A binder for the lipocalin-like domain-containing protein from Pontibacter faces two kinds of chemistry at one site. The strands present aromatic and aliphatic side chains mixed with polar ones, while the neighbouring loops and a short helix are rich in carboxylates. A helical minibinder of 65 residues has to meet both surfaces at once. Every structure and outcome here is a model's prediction, not a laboratory measurement.

Target sequence: MKKLLVIPLCLSLFFTSCNDNDSDAVIPAVSEIDADMRGDWTNTSVKRIYYSDTDTVMYADSVARQANFHFDGQRMTVTLPGSSNEDVWNYSFPDANDSTYIELSQGELTTKYNVTSMSDTAMVWVEERPWAGFPEEAPDEEKTTSKLGVYTWSFSRKQ

Starting binder: HRSLANMTFSQLILYQQLADQYDRIRRAYRRLRRKNGGKPPTREEDELRFQMERLLRAMRRLEQQ

Co-folded model of the target and the binder:
């Protein structure tokens, strides 16, 4: 019986022992994630970590947010506090390997996130972007190019 | 006032795409500058710089919302 080794490269959300056994994230089946995700959530932060080609952290920050997300099984509706404008996306959970992904689309815009954590009160989405550019407004000579950007979205269930 | 804190999901996705496009163009520009060996910029290099400036302006407009 061969053992699958999951390499927890620079994707570790904590500085836990990432010694390549099963992933630190235990993700329920897709149908359970779909059901658990329905309802109302607050996006509370987006963390960004940019790694060098030697896997050291070049830059990291965290942006606090208060965006409201509603999931009804087909549509994700995003609103900002104090605004009546709705930002509506279609979502689905495509078949994938051992990871659960949420796929989002709005017109020609598409994006995909790995749902790495889900509980009754919190969920976490992760996006890995190869060769991610540093998005801060800096002079060209100070901007850096990373081997990998890792964006972590955190949510808390409302009520 | 962090601009990213107040962006909608669509605006964040667009901002991220602009940032990635900016970086791709900057890498292409740096490669041409190295190949050019420090000589005055070529027309292609100037075009890439112009595109970089346009992308930065687009990102700044999203930050001001």
């Amino acid at each position: 019986m061969k053992k699958l080794l999951v390499i927890p490269l620079c994707l570790s959300l904590f500085f836990t022992s990432c010694n390549d056994n099963d992933s630190d994230a235990v993700i329920p089946a897709v149908s359970e994630i779909d059901a658990d995700m329905r309802g109302d959530w607050t996006n509370t932060s987006v963390k960004r970590i940019y790694y060098s080609d030697t896997d050291t952290v070049m830059y990291a920050d965290s942006v606090a947010r208060q965006a409201n997300f509603h999931f009804d099984g087909q549509r994700m509706t995003v609103t900002l506090p104090g605004s009546s404008n709705e930002d509506v996306w279609n979502y689905s959970f495509p078949d994938a390997n051992d990871s659960t992904y949420i796929e989002l689309s709005q017109g020609e815009l598409t994006t995909k996130y790995n749902v790495t954590s889900m509980s009754d009160t919190a969920m976490v989405w992760v996006e890995e972007r190869p060769w991610a550019g540093f998005p801060e407004e800096a002079p060209d000579e100070e901007k850096t190019t990373s081997k990998l950007g890792v964006y972590t979205w955190s949510f808390s269930r409302k009520q | 006032h962090r601009s990213l804190a107040n962006m909608t999901f669509s605006q964040l996705i667009l901002y991220q795409q602009l940032a990635d496009q900016y970086d791709r163009i900057r890498r292409a520009y740096r490669r041409l500058r190295r190949k050019n060996g420090g000589k005055p910029p070529t027309r292609e290099e100037d075009e890439l710089r112009f595109q970089m400036e346009r992308l930065l302006r687009a990102m700044r407009r999203l930050e001001q919302q």

Each round makes replacements in the parent, the best design so far. Replaced residues always belong to the binder, and their contact partners to the target.

Round 1 makes Asp20Glu and Arg26Leu in the first helix, where Asp20 forms a salt bridge with target Arg129 and Arg26 rests against Thr144. The variant shows no predicted gain or loss, so the parent stays. The longer Glu20 keeps the bridge, Leu26 only grazes Lys143, and binder Asp23 lets go of target Thr145. The bridge apparently tolerates either acid.

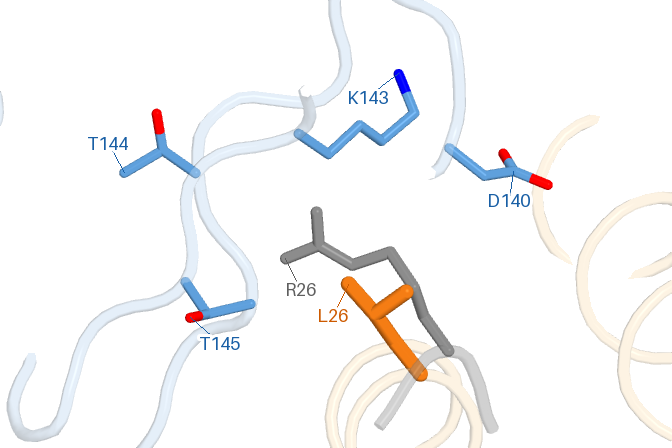
Arg26Leu near target Lys143, Thr144 and Thr145, with the old side chain gray, the new one orange and target residues blue. In every panel, a dashed line is a polar contact in that particular model; the text goes by what most predictions agree on, which may be fewer bonds.

Round 2 pairs Ile13Thr with Asp23Asn on the same helix. Ile13 lies against target Trp89 and Thr111, while Asp23 touches Gly133 and hydrogen-bonds to Thr145. The binder is predicted to be tighter and becomes the parent. Thr13 keeps its neighbours and adds Leu109, and Asn23 bonds to the backbone of Trp131 and Ala132. Binder Gln16 and Gln17 also gain hydrogen bonds. An amide can donate to backbone carbonyls as a carboxylate cannot, which may help, but either replacement could be responsible.

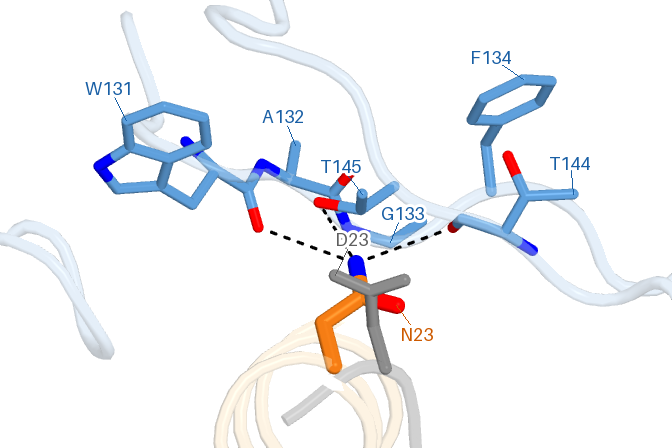
Asp23Asn beside target Trp131, Ala132, Gly133 and Thr145.

Round 3 combines Met7Asp, Phe9His and Leu56Met. Met7 makes a backbone hydrogen bond to target Arg65, and Leu56, on the second helix, touches Asp140. Phe9 occupies a hydrophobic pocket whose lining includes Phe69, Val78, Trp89 and Trp153. With these replacements, the complex is expected to be far less stable, and the parent stands. No reliable pose emerges. Polar histidine in a greasy pocket is a plausible cause, though the other changes may contribute.

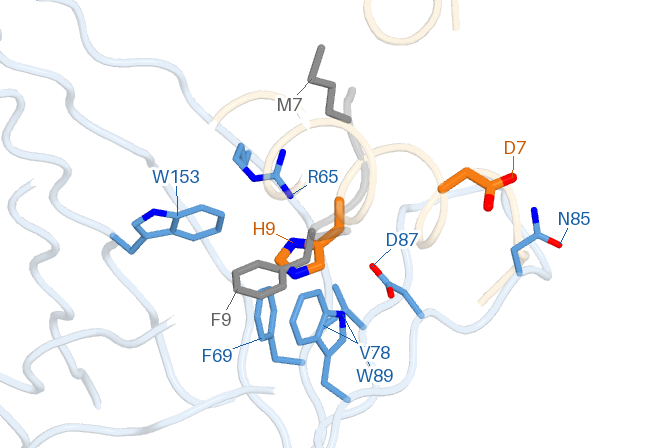
Phe9His and Met7Asp laid onto the parent's pose, near target Arg65, Phe69, Trp89 and Trp153.

Round 4 tries Tyr15Phe, Gln17Phe and Arg26Met along the first helix. Gln17 hydrogen-bonds to the backbone of target Thr110, whereas Tyr15 and Arg26 only skim the loops around Lys143. The variant is predicted to bind far worse and is dropped. Phe15 has no steady partner, and Phe17 and Met26 make only glancing contact. Phenylalanine cannot replace the bond to Thr110, but that hardly explains so large a loss.

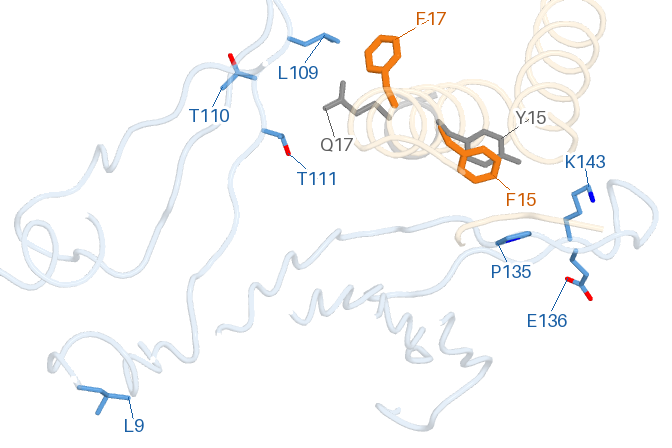
Gln17Phe and Tyr15Phe with target Thr110, Glu136 and Lys143.

Round 5 introduces Met7Glu and Asn23Asp. Met7 bonds through its backbone to target Arg65, and Asn23 to the main chain of Trp131 and Ala132. Predicted binding is on par with the parent, which is retained. Glu7 keeps its backbone bond but approaches the like-charged Glu136, and Asp23 merely touches Gly133. The asparagine's bonds thus seem dispensable, unless new packing by binder Phe9 and Tyr15 compensates.

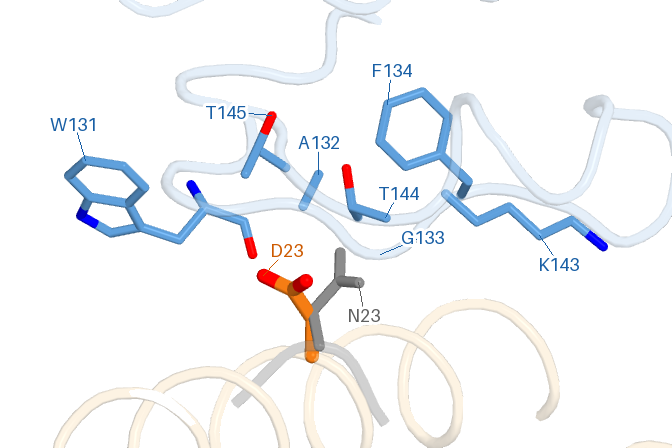
Asn23Asp beside target Trp131, Ala132 and Gly133.

Round 6 makes Phe9Arg and Arg27Val. Phe9 sits in the pocket, and Arg27 leans on target Trp131. Assuming the binder acquires both, the modelled complex is far less stable, so neither is kept. The binder cannot be placed with confidence. The likeliest reason is the cost of stripping water from a charged guanidinium group to bury it among nonpolar side chains.

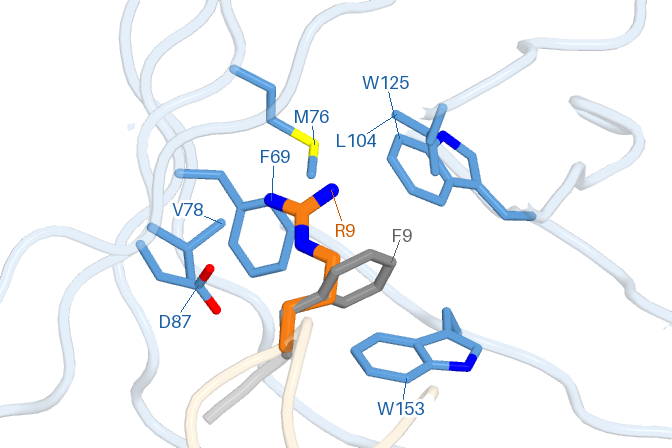
Phe9Arg laid onto the parent's pose, among target Phe69, Met76, Val78 and Trp153.

Round 7 tests Leu4Phe and Arg27Met. Leu4, in the N-terminal loop, touches target Arg48 and makes a backbone bond to Arg65, while Arg27 lies on Trp131. The variant brings no computed gain or loss and is set aside. Phe4 spreads onto target Val46, Val63 and Arg65, and Met27 still covers Trp131. Broader contact evidently need not improve a design.

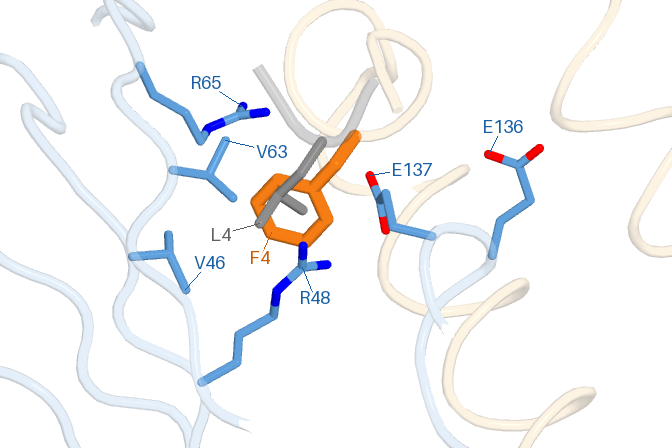
Leu4Phe with target Val46, Arg48, Val63 and Arg65.

Round 8 brings Thr8Tyr and Gln16Val. Thr8, just ahead of the first helix, touches target Leu80, and Gln16 meets Arg129 and Tyr151, with a backbone bond to the former. The binder is predicted to hold about as tightly as the parent, which remains. Tyr8 hydrogen-bonds to Ser83 and Asn85, but Val16 keeps only the packing, and binder Ser10 loses bonds to target Trp89 and Gln106. Gains and losses may cancel.

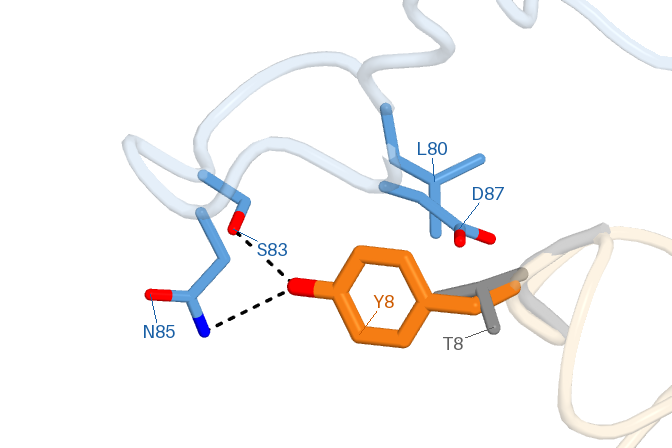
Thr8Tyr with target Leu80, Ser83, Asn85 and Asp87.

Round 9 combines Leu4Phe, Ala5Thr and Asp20Ser. Leu4 contacts target Arg48 and Arg65, Ala5 brushes the region around target Ala64, and Asp20 bridges to Arg129 and bonds to the Gly133 backbone. With all three, the complex is expected to be more stable, and this design becomes the parent. Phe4 again spreads out, now adding backbone bonds to Glu136 and Glu137, while Thr5 remains peripheral. Ser20 trades the aspartate's contacts for a bond to the Pro130 backbone, and binder Arg24 reaches target Trp131. The small serine may let the helix settle against this loop, although its effect is not isolated.

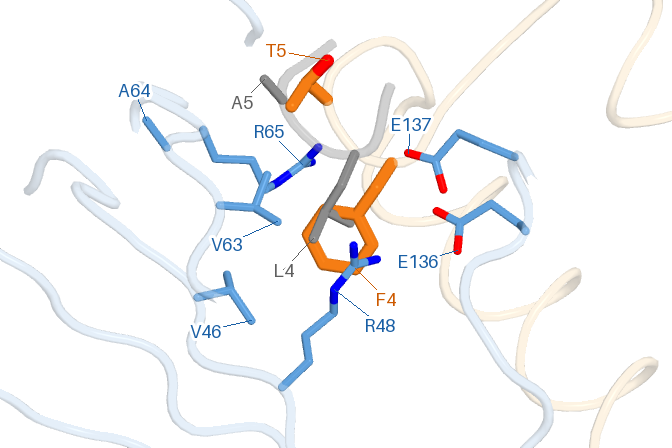
Leu4Phe and Ala5Thr near target Val63, Arg65, Glu136 and Glu137.

Round 10 makes Leu14Arg, Gln16Arg and Arg27Tyr. Leu14 touches target Leu109, Gln16 hydrogen-bonds to Arg129, and Arg27 pairs with target Asp53 while covering Trp131. The variant is predicted to bind neither better nor worse, leaving the parent in place. Arg14 keeps Leu109, and Arg16 bridges to Glu136 but nears the positive target Arg48. Tyr27 retains only Trp131, so one salt bridge may simply be exchanged for another.

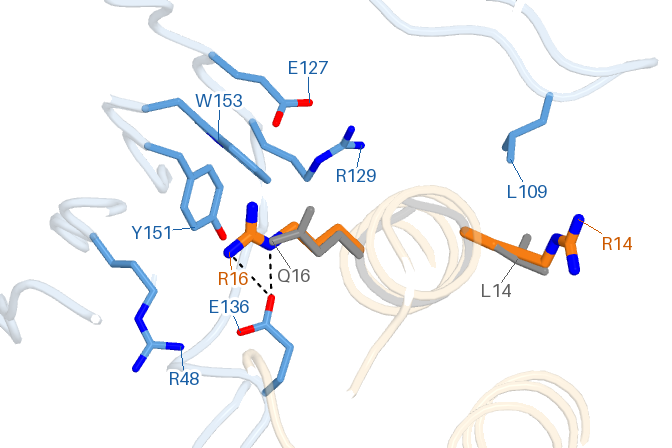
Gln16Arg and Leu14Arg with target Arg48, Leu109, Arg129 and Glu136.

Round 11 tries Phe4Asp, Thr13Asp and Ser20Tyr. Phe4 covers the patch around target Val46 and Val63, Thr13 nestles against Trp89, Leu109 and Thr111, and Ser20 bonds to Pro130. The binder is predicted to be far looser and is discarded. No dependable pose is found. Carboxylates on largely nonpolar surfaces could be at fault, as could a bulky ring in place of serine.

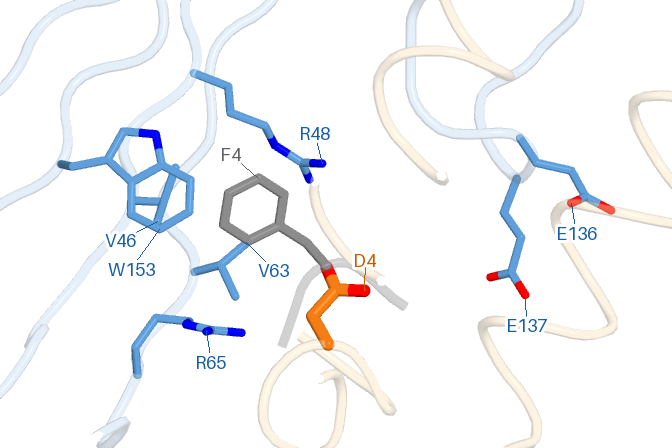
Phe4Asp with target Val46, Arg48, Val63 and Glu136.

Round 12 pairs Phe9Met with Gln17Phe, altering the pocket residue and the amide that bonds to target Thr110. Should the binder take both, the computed complex is far less stable, so the parent is kept. The binding geometry is uncertain. Flexible methionine may fill the pocket poorly, but Gln17Phe also features in the loss of round 4 and is equally suspect.

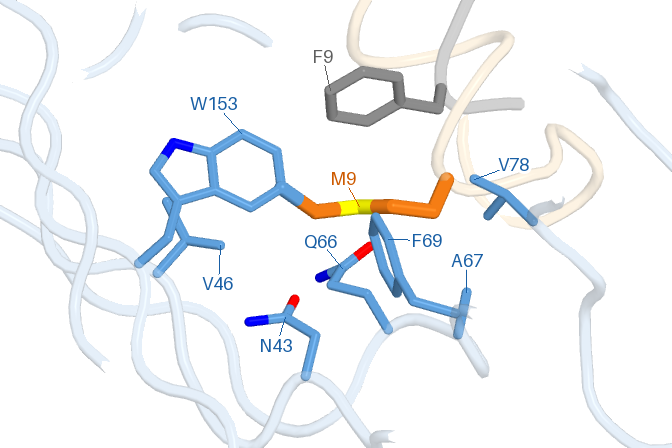
Phe9Met near target Phe69, Val78 and Trp153.

Round 13 introduces Ser3Ala, Leu12Ile and Arg60Leu. Ser3 touches target Glu137, Leu12 rests on Trp153, and Arg60 bridges from the second helix to Asp140. The variant offers no predicted advantage or penalty and is not adopted. Ala3 shifts to Glu136, Ile12 keeps Trp153, and Leu60 has no lasting contact. Either aliphatic isomer seems to suit the tryptophan, and the bridge appears expendable.

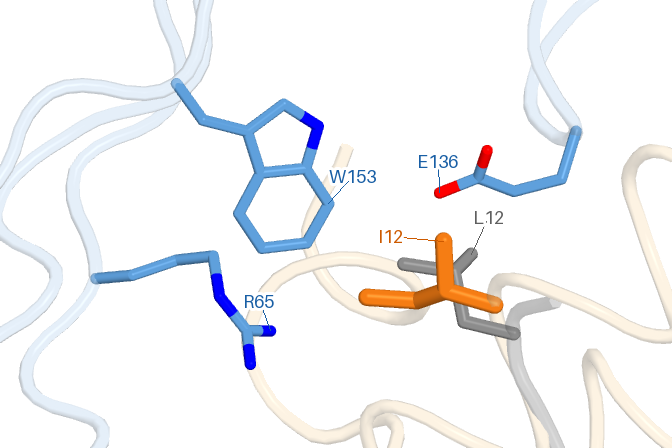
Leu12Ile with target Arg65, Glu136 and Trp153.

Round 14 tests Tyr15Lys and Arg27Ser. Tyr15 lies against target Glu136, and Arg27 engages target Asp53 and Trp131. Modelled binding is level with the parent, which carries on. Lys15 finds no steady partner, and Ser27 touches Trp131 without the salt bridge. Neither original side chain appears essential here.

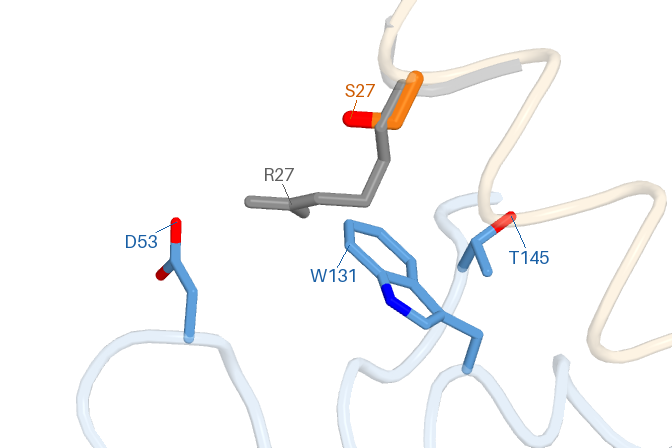
Arg27Ser with target Asp53, Trp131 and Thr145.

Round 15 makes Phe9Ile, Arg60Tyr and Glu63Asp. Phe9 fills the pocket, Arg60 pairs with target Asp140, and Glu63 sits near that same acid. Given these replacements, the complex is predicted to be less stable, and the parent stays. Ile9 keeps Phe69, Trp89 and Trp153 but loses Met76, Val78, Leu104 and Tyr113, and binder Thr13 and Leu14 leave target Leu109. Tyr60 is disengaged, and Asp63 approaches another acid, Glu136. Isoleucine's branch next to the backbone may fit the pocket awkwardly, though the second helix could share the blame.

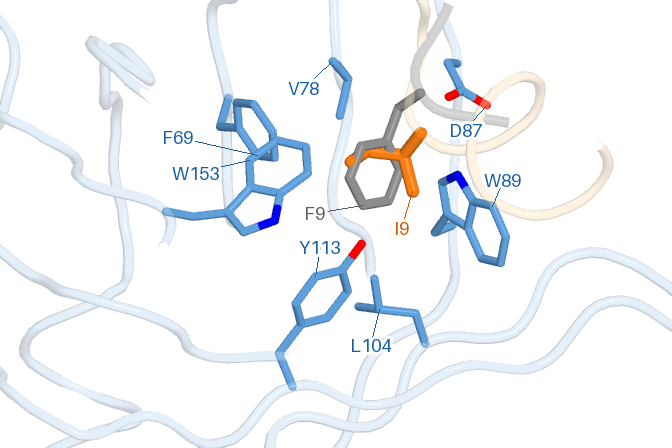
Phe9Ile among target Phe69, Val78, Trp89 and Trp153.

Round 16 combines Phe9Leu, Leu14Arg and Gln16Arg. Phe9 holds the pocket, Leu14 touches target Leu109, and Gln16 bonds to Arg129. The variant is predicted to bind better and is kept as the parent. Leu9 reaches fewer pocket residues than phenylalanine but, unlike isoleucine, retains Val78. Arg14 stays on Leu109, Arg16 bridges to both Glu127 and Glu136, and binder Tyr15, Tyr22 and Arg26 gain contacts with target Asp140. The same arginines give no net benefit in round 10, so leucine may seat them better, or Arg27Tyr may mask their value there.

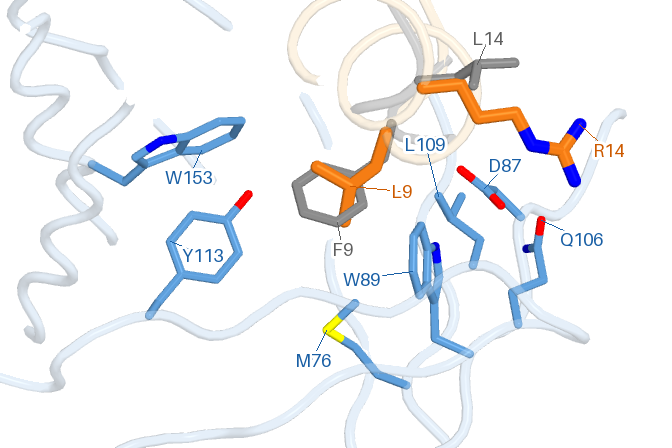
Phe9Leu and Leu14Arg with target Trp89, Leu109 and Trp153.

Round 17 tries Ser10Phe, Arg16Gln and Arg30Tyr. Ser10 hydrogen-bonds to target Asp87 and lies against Trp89, Arg16 pairs with Glu127 and Glu136, and Arg30 scarcely reaches Glu141. The binder is expected to be far looser than the parent and is rejected. No trustworthy pose results. Phenylalanine probably crowds the pocket's rim while removing a useful hydroxyl, and glutamine cannot form the salt bridges.

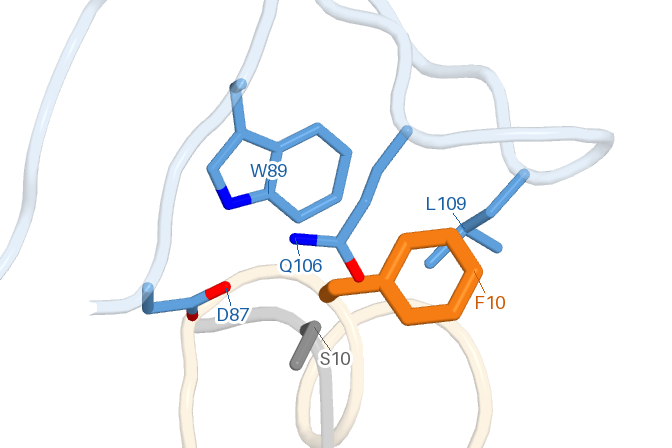
Ser10Phe laid onto the parent's pose, beside target Asp87, Trp89 and Gln106.

Round 18 brings Leu9Lys, Arg24Gln and Leu56Asp. Leu9 occupies the pocket, Arg24 rests on target Trp131, and Leu56 touches Asp140 and Glu141. If the binder acquires these, the complex is predicted to be far less stable, and the parent is unchanged. The model settles on no clear arrangement. Burying lysine is probably costly, and so is placing aspartate beside the target's acids.

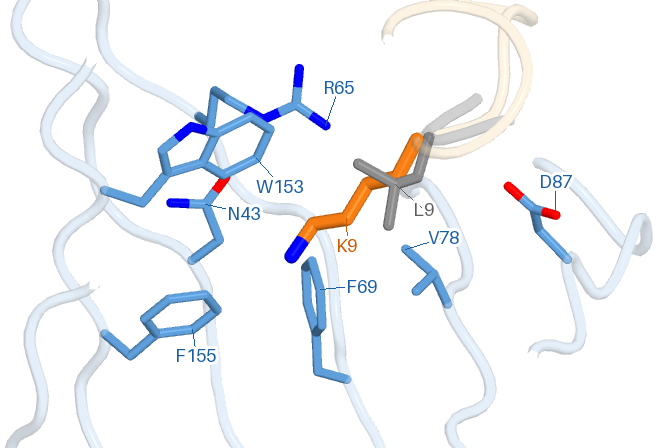
Leu9Lys laid onto the parent's pose, among target Phe69, Val78 and Trp153.

The best design overall comes from round 16. It carries Leu4Phe, Ala5Thr, Phe9Leu, Ile13Thr, Leu14Arg, Gln16Arg, Asp20Ser and Asp23Asn, and it is predicted to bind far better than the starting design, with a confidently modelled interface.

Final binder: HRSFTNMTLSQLTRYRQLASQYNRIRRAYRRLRRKNGGKPPTREEDELRFQMERLLRAMRRLEQQ

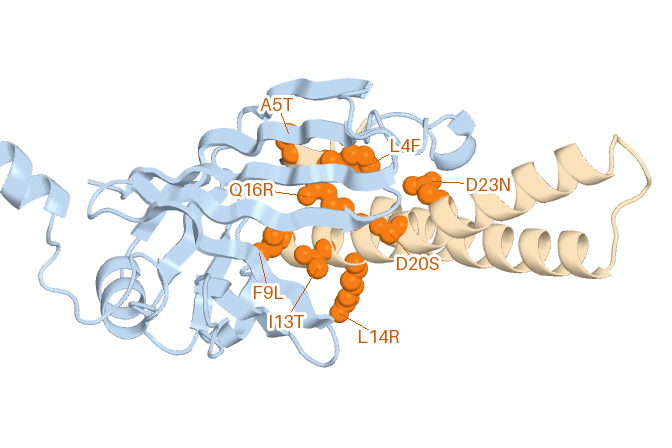
The whole final complex, with the target pale blue, the binder pale orange and side chains that differ from the start as orange spheres.

The predictions favor a binder whose first helix anchors a hydrophobic side chain at position 9 among target Phe69, Val78, Trp89 and Trp153. Leucine or phenylalanine serves. Around this anchor, they favor a small hydrogen-bonding serine at 10 for target Asp87, an aliphatic residue at 12 for Trp153, threonine at 13, and glutamine at 17 for the Thr110 backbone. The preferred surface is otherwise largely polar, with arginine at 16 between target Glu127 and Glu136, and serine at 20 and asparagine at 23 along the backbone of Pro130 and Trp131, although aspartate is tolerated at 23. Binder position 27 accepts varied side chains against Trp131, and phenylalanine at 4 has no demonstrated benefit alone.

Because the replacements come in groups, these preferences are inferences. The predictions argue most consistently against polar or charged side chains at binder position 9. They also disfavor designs with isoleucine or methionine there, aromatic rings at 10, 17 or 20, and carboxylates at 4, 13 or 56, which would face nonpolar patches or the target's own acids.